# Refining a minibinder against a GNAT family acetyltransferase

The starting design is a 63-residue minibinder, modelled with one of its strands paired against a strand of its target, a GNAT family acetyltransferase from Alphaproteobacteria.

Target sequence: MSPDTDIIAATVDDASAVVSLWKACGLVVDYNPPMADFLRAVEQPSSTVLLAYEGDELVGSVMVGDDGHRAWIYYLATDPAHQRSGIGQRLVAAAEAWAAARGARKIQLMIRPSNHPVKDFYLATGYSETPRLVMAKWLDKEMTNQQIKDRN

Starting design: MSEYKRLRLEALRAARAENPPVLPSGNYLFARSADGRLVILPFSTKDPEEQARIIEERIRRLE

Co-folded model of the target and the binder:
Amino acid sequence: MSPDTDIIAATVDDASAVVSLWKACGLVVDYNPPMADFLRAVEQPSSTVLLAYEGDELVGSVMVGDDGHRAWIYYLATDPAHQRSGIGQRLVAAAEAWAAARGARKIQLMIRPSNHPVKDFYLATGYSETPRLVMAKWLDKEMTNQQIKDRN
Amino acid sequence: MSEYKRLRLEALRAARAENPPVLPSGNYLFARSADGRLVILPFSTKDPEEQARIIEERIRRLE
Repeated sequence: MSPDTDIIAATVDDASAVVSLWKACGLVVDYNPPMADFLRAVEQPSSTVLLAYEGDELVGSVMVGDDGHRAWIYYLATDPAHQRSGIGQRLVAAAEAWAAARGARKIQLMIRPSNHPVKDFYLATGYSETPRLVMAKWLDKEMTNQQIKDRN
Repeated sequence: MSEYKRLRLEALRAARAENPPVLPSGNYLFARSADGRLVILPFSTKDPEEQARIIEERIRRLE
């Protein structure tokens, strides 16, 4: 565990490094444009992307936002080559601190039910399951058309 | 000096100069580099005097 890893809020200049990290971690899917997601999170006052560097190398990131009711975590990424260091735990703790400083009383995330390693990670850091049905609807006409095609 | 080493050093110096406040989260101090970039400084302790010593030690190591 590195005792000197400080967590730094991203600016737009970090976009290339962060998107590359997200791709390396398998967090990028076709229907979620990572560059747009990053820029939106960094430029809005209600969200941020927090970064962990070792020297000049980006080794972890987490997106955290506050929707006026709950804080949410997205895009928690740790460089696969740096899995030994507890970077994920430090990023989550920093996201919690960021959210708490804004007055959030609860922080949440969504995990695919089959992703047991991620579930175990969050259980170990003090998170609890709160089962809910998540209902979703695309507001984007392109994605709505894709959803119709996939059904057929 | 790497940009991220500089940002960390600037944030630590700013935290030292503010006679750093105890944040509600207890284990993290929020500081800003010279250009206003947020740096979240983690601590293993909530004791402000120990946090001040840790800030001095971290500054010394980065200088």

The binder's Leu38 and Ile40, in its second strand, form backbone hydrogen bonds with target Ala9 and Ile7. Its first strand lays Tyr28 and Phe30 against an alanine-rich target helix, while several of its arginines pair with target aspartates. All structures here are computed, and every statement about binding is a prediction from a modelled interface rather than a measurement. Each step applies one or more replacements to the running best and is judged against it.

## Step 1: V39L

Binder Val39, in the second strand, grazes target Asp6, Ile7 and Ile8. Modelling V39L against the target places it far below the running best. No reliable bound arrangement emerges; leucine may suit the paired strand less well than the smaller, beta-branched valine.

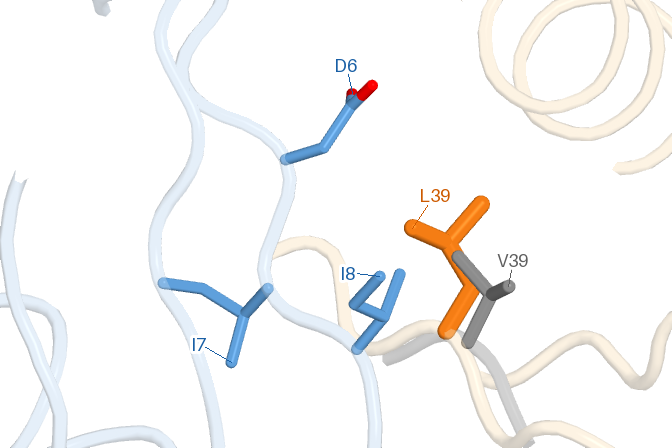
V39L near target Asp6, Ile7 and Ile8, with the old side chain gray, the new one orange and target residues blue. Throughout, dashed lines are the polar contacts of just the one model drawn; the text follows the consensus of the predictions, so the two can differ.

## Step 2: Y28H

Binder Tyr28 rests against target Ala93 and Ala97. What Y28H does is boost predicted binding, so it is carried forward. Histidine touches the same alanines, and binder Ile40 now reaches target Ala94. The smaller ring may let the binder settle closer to the helix.

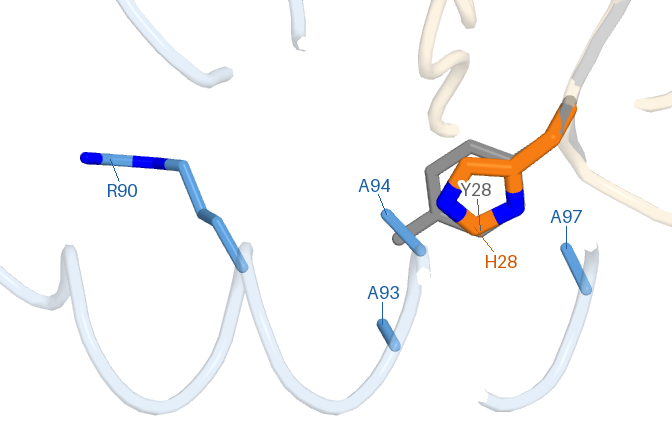
Y28H beside target Arg90, Ala93, Ala94 and Ala97.

## Step 3: R8Q

Arg8, in the binder's first helix, forms a salt bridge with target Asp6 and a hydrogen bond to the backbone of target Asp4. If we introduce R8Q, we see much looser predicted binding. Glutamine still touches Asp6 but makes neither bond, probably because it lacks arginine's charge and reach.

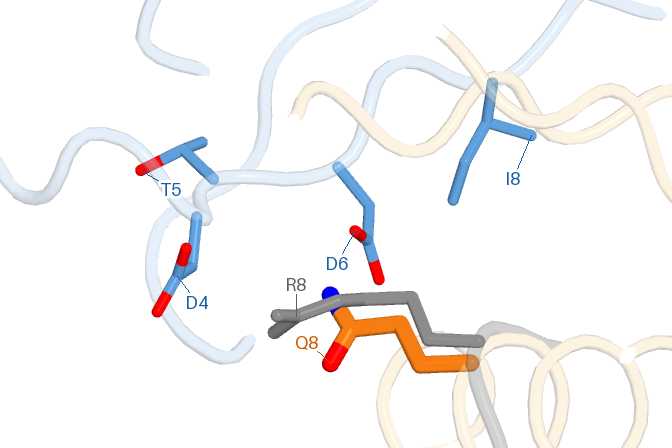
R8Q with target Asp4, Thr5, Asp6 and Ile8.

## Step 4: R8H and L38S

Binder Arg8 engages target Asp4 and Asp6, while binder Leu38 pairs with target Ala9. Compared with the running best, R8H with L38S produces far looser computed binding. The complex cannot be modelled with confidence. Histidine is short and mostly uncharged, and serine offers little nonpolar surface, so either or both could be responsible.

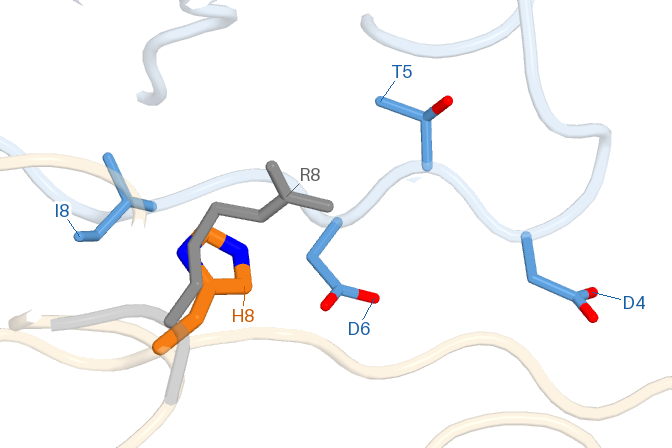
R8H with target Asp4, Thr5, Asp6 and Ile8.

## Step 5: P24E

Pro24, in a binder loop, just brushes target Ala101. The bottom line on P24E is improved predicted binding, and it joins the running best. Glutamate makes no lasting target contact, but neighbouring Ser25 gains a hydrogen bond to the backbone of target Ala97 and touches Ala101. Removing proline's constraint plausibly lets the loop fit the helix.

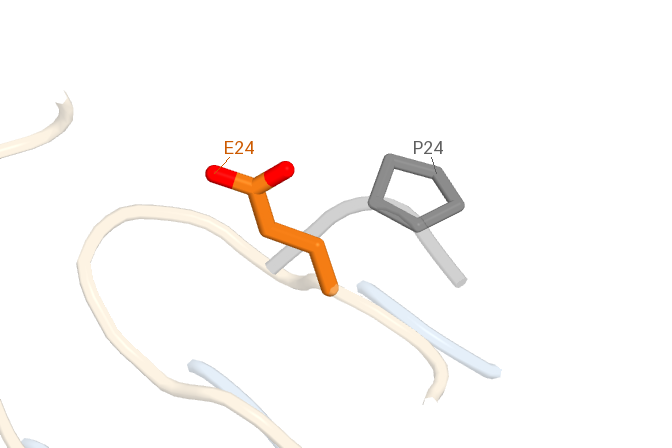
P24E, with no target residue close enough to be drawn.

## Step 6: H28I

Binder His28 now lies against target Ala93, Ala94 and Ala97. For the H28I variant, predicted affinity falls sharply relative to the running best. Isoleucine keeps only Ala97, and binder Ser25 loses its hold on the helix. A flat ring seems to cover this shallow surface better than a branched side chain.

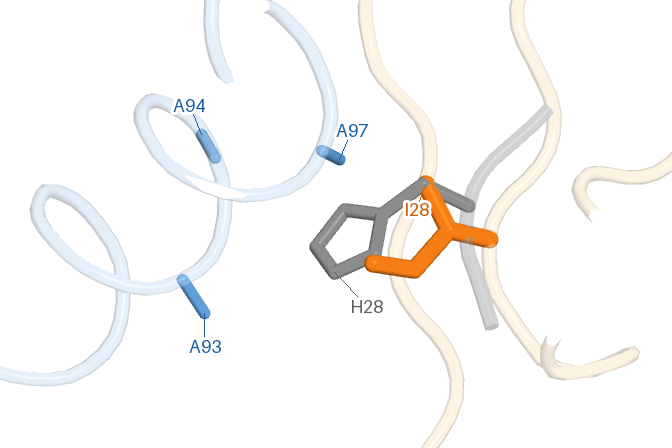
H28I facing target Ala93, Ala94 and Ala97.

## Step 7: R8K and S25I

Binder Arg8 forms salt bridges with target Asp4 and Asp6; binder Ser25 touches target Ala97 and Ala101, hydrogen-bonding to the former's backbone. Prediction places R8K with S25I below the running best. Lysine touches target Asp6 and Ile8 and bonds to the backbone of target Tyr53, but the salt bridges disappear. Isoleucine meets both alanines without serine's hydrogen bond. Either loss could account for the drop.

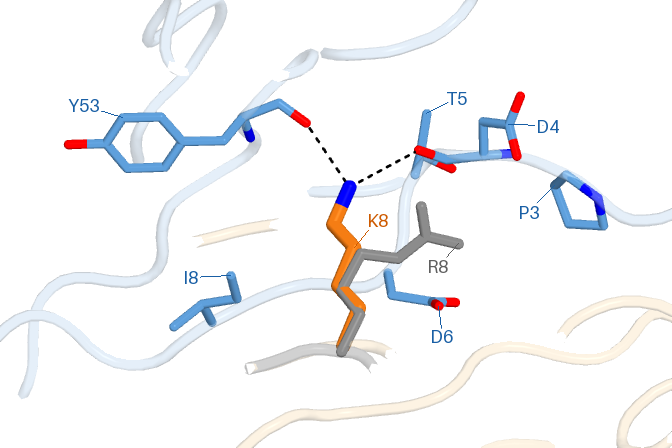
R8K among target Pro3, Asp4, Thr5, Asp6, Ile8 and Tyr53.

## Step 8: P42Q

Pro42, in the binder's second strand, sits against target Asp6. P42Q basically leaves predicted binding as it was, and the running best is unchanged. Glutamine pairs backbones with target Thr5, touches target Ile7 and Arg90, and bonds to Arg90's backbone. However, binder Ser25 lets go of the target helix, which may cancel these gains.

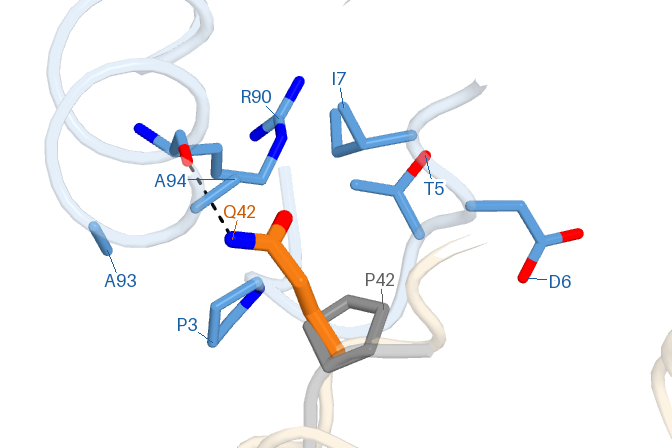
P42Q with target Thr5, Asp6, Ile7, Arg90 and nearby residues.

## Step 9: P42Q and Q51I

Binder Pro42 touches target Asp6, whereas Gln51, in the binder's second helix, has no persistent partner on the target. If we introduce P42Q and Q51I together, we see tighter predicted binding, and both are kept.

Gln42 hydrogen-bonds to the backbone and side chain of target Arg90. Binder Arg8 gains contact with target Thr5, and binder Ser25 loses target Ala101. Since P42Q alone is about neutral, Ile51 appears to matter, by itself or together with Gln42. It does not engage the target, so its effect is presumably indirect, perhaps through the binder's fold.

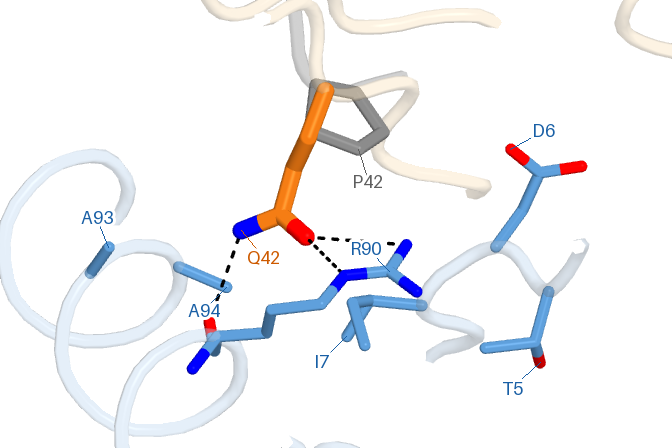
P42Q with target Thr5, Asp6, Ile7, Arg90, Ala93 and Ala94.

## Step 10: L38W

Binder Leu38 both leans on target Ala9 and pairs with its backbone. Compared with the running best, L38W produces looser modelled binding. Tryptophan keeps only the backbone bond. Despite new contacts elsewhere, binder Phe30, Val39 and Gln42 lose their close fit with target Ala101, Ile8 and Arg90, respectively. The bulky ring may shift the interface.

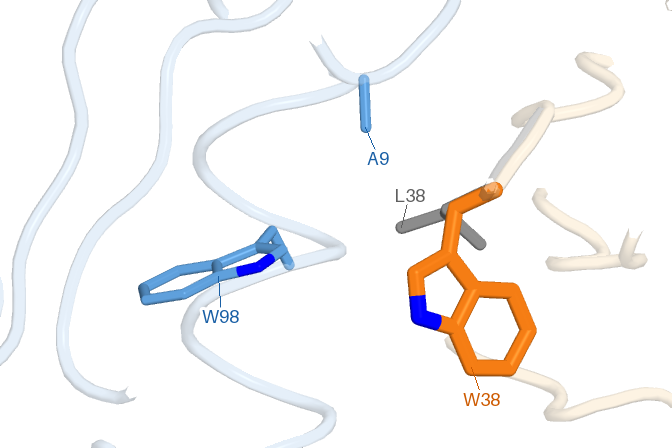
L38W near target Ala9 and Trp98.

## Step 11: L38T

The same binder leucine, lying against target Ala9, becomes threonine. The bottom line on L38T is poorer predicted binding. Again only the backbone bond survives here, and binder Phe30 and Gln42 fit less closely. With both a larger and a smaller residue faring worse, leucine's size and nonpolar shape seem well matched to the site.

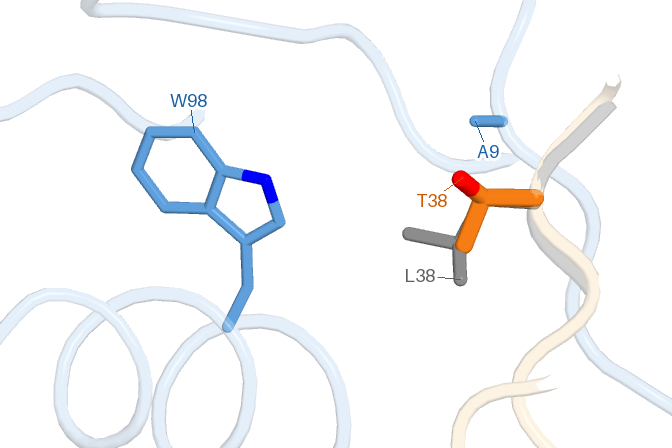
L38T near target Ala9 and Trp98.

## Step 12: L12K

Leu12, in the binder's first helix, has only glancing contact with target Asp6. For L12K, expected affinity falls far below that of the running best. Lysine finds no stable target partner, binder Arg8 loses target Thr5, and binder Val39 gains Asp6. These small shifts hardly explain the result; leucine may support the binder's own core.

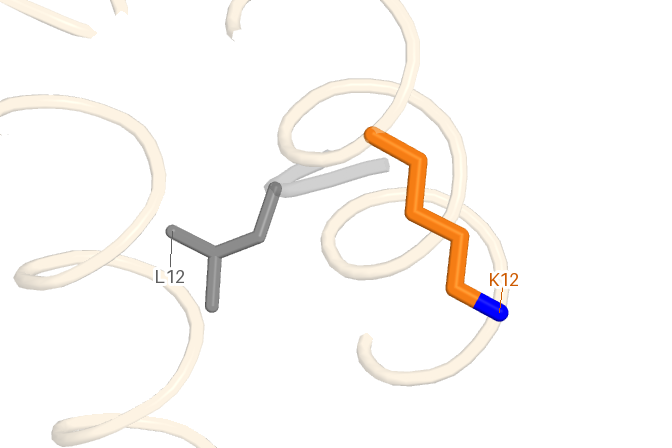
L12K, with the old binder laid onto the new pose and no target residue near enough to draw.

## Step 13: H28N and L41M

Binder His28 touches target Ala93 and Ala97 and now bonds to Ala93's backbone; binder Leu41 touches target Asp6. Modelling H28N with L41M places the pair below the running best. Methionine retains Asp6, but asparagine keeps only Ala97, and binder Arg8, Leu38 and Val39 also shed contacts. Losing the ring is a plausible cause, though the replacements cannot be separated.

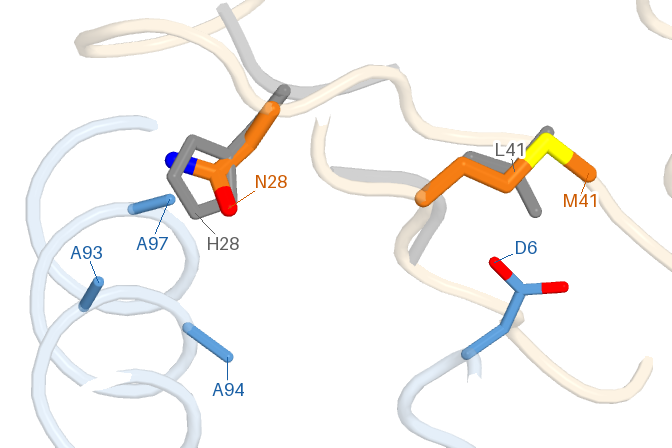
H28N and L41M with target Asp6, Ala93, Ala94 and Ala97.

## Step 14: E3L

Glu3, early in the binder's first helix, skims target Asp56. What E3L does is leave computed binding about where it was, so it is not kept. Leucine makes the same marginal contact, suggesting that this position contributes little.

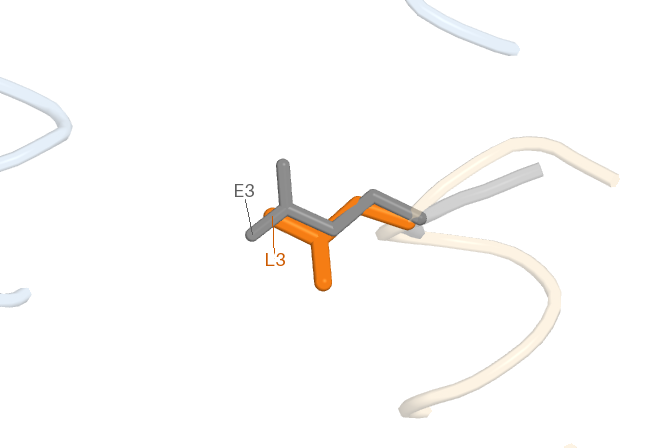
E3L, with no target residue close enough to be drawn.

## Step 15: R8P and L12F

Binder Arg8 spans target Asp4, Thr5 and Asp6, with binder Leu12 at the fringe of Asp6. If we introduce R8P and L12F, we see much looser predicted binding. No dependable placement on the target is found. Proline removes the charge and can disrupt a helix, while phenylalanine may crowd the fold.

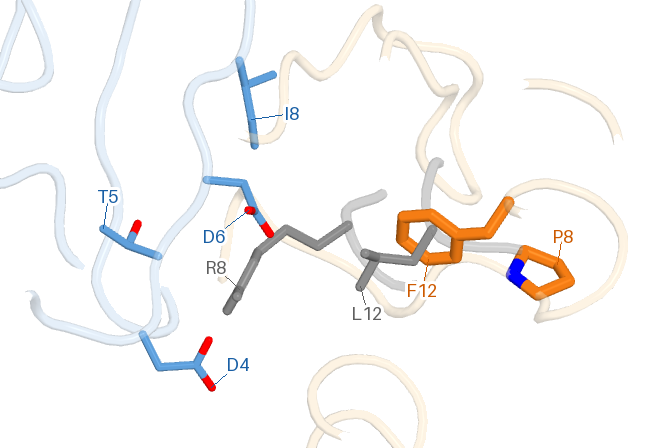
R8P and L12F laid onto the earlier design's pose, with target Asp4, Thr5, Asp6 and Ile8.

## Step 16: I40T

Binder Ile40 pairs backbones with target Ile7 and nestles against target Leu50 and Ala94. Compared with the running best, I40T produces far looser predicted binding. Threonine keeps the backbone bond but loses the nonpolar contacts, and binder Phe30 and Leu38 lose their fit against target Trp98 and Ala9. A smaller, polar side chain probably leaves this hydrophobic patch poorly filled.

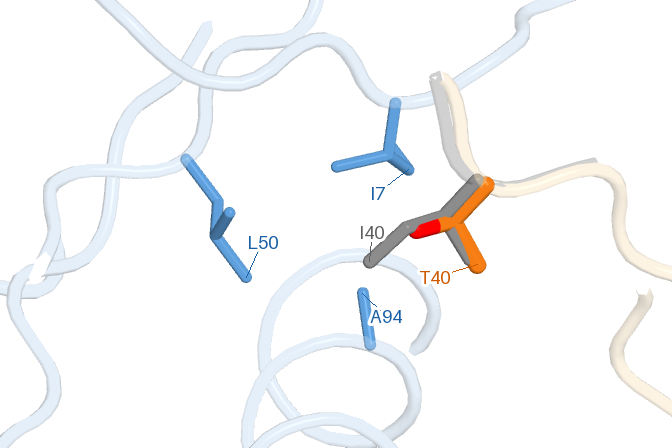
I40T with target Ile7, Leu50 and Ala94.

## Step 17: Y4L

Tyr4, in the binder's first helix, touches target Ile8 and Tyr53 and hydrogen-bonds to target Asp14 and Tyr53. For Y4L, predicted affinity stays about level, and the running best stands. Leucine only touches Tyr53. Among other shifts, binder Arg8 moves its backbone-directed bond from target Asp4 to Gly55, and binder Glu24 reaches target Ala97 and Ala100, possibly offsetting the losses.

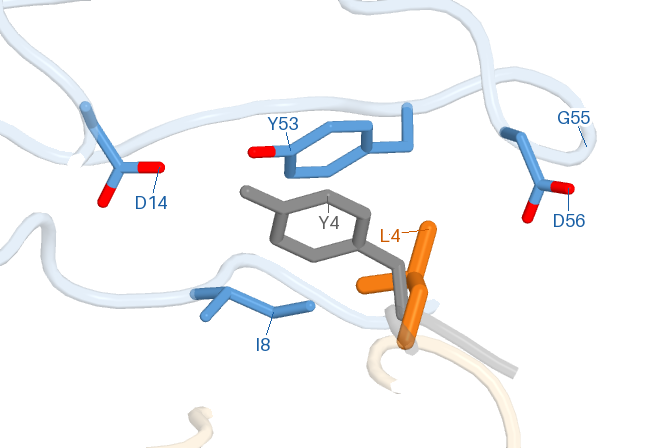
Y4L with target Ile8, Asp14, Tyr53, Gly55 and Asp56.

## The resulting design

The overall best comes from step 9 and carries P24E, Y28H, P42Q and Q51I. It is predicted to bind far better than the start, with a confidently modelled interface.

Final sequence: MSEYKRLRLEALRAARAENPPVLESGNHLFARSADGRLVILQFSTKDPEEIARIIEERIRRLE

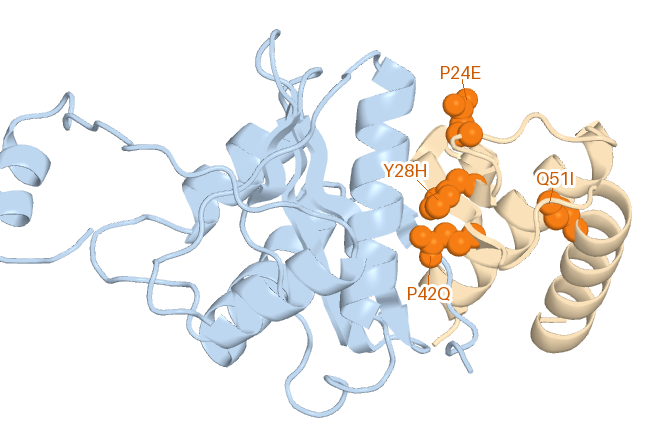
The whole final complex, target pale blue and binder pale orange, with side chains that differ from the start as orange spheres.

## What this target wants

The predictions favor a binder strand paired with target Ile7 and Ala9, carrying well-fitted nonpolar side chains: Leu38, Val39 and Ile40, the last reaching target Leu50 and Ala94. At target Asp4 and Asp6 they favor binder Arg8, as every variant lacking it fares worse. Binder Arg37 and Arg58 add salt bridges to target Asp14 and Asp6, though neither is tested.

Along the target helix, the preferred design places a compact ring at binder position 28, beside the untested Phe30. It also has glutamate instead of proline at loop position 24, and Gln42 bonding to target Arg90, accompanied by Ile51. Binder positions 3 and 4 each tolerate leucine.

The predictions argue against resizing side chains at binder positions 38 to 40, putting threonine at 38 or 40, giving up the ring at 28, or placing lysine at 12 merely because a target aspartate lies nearby.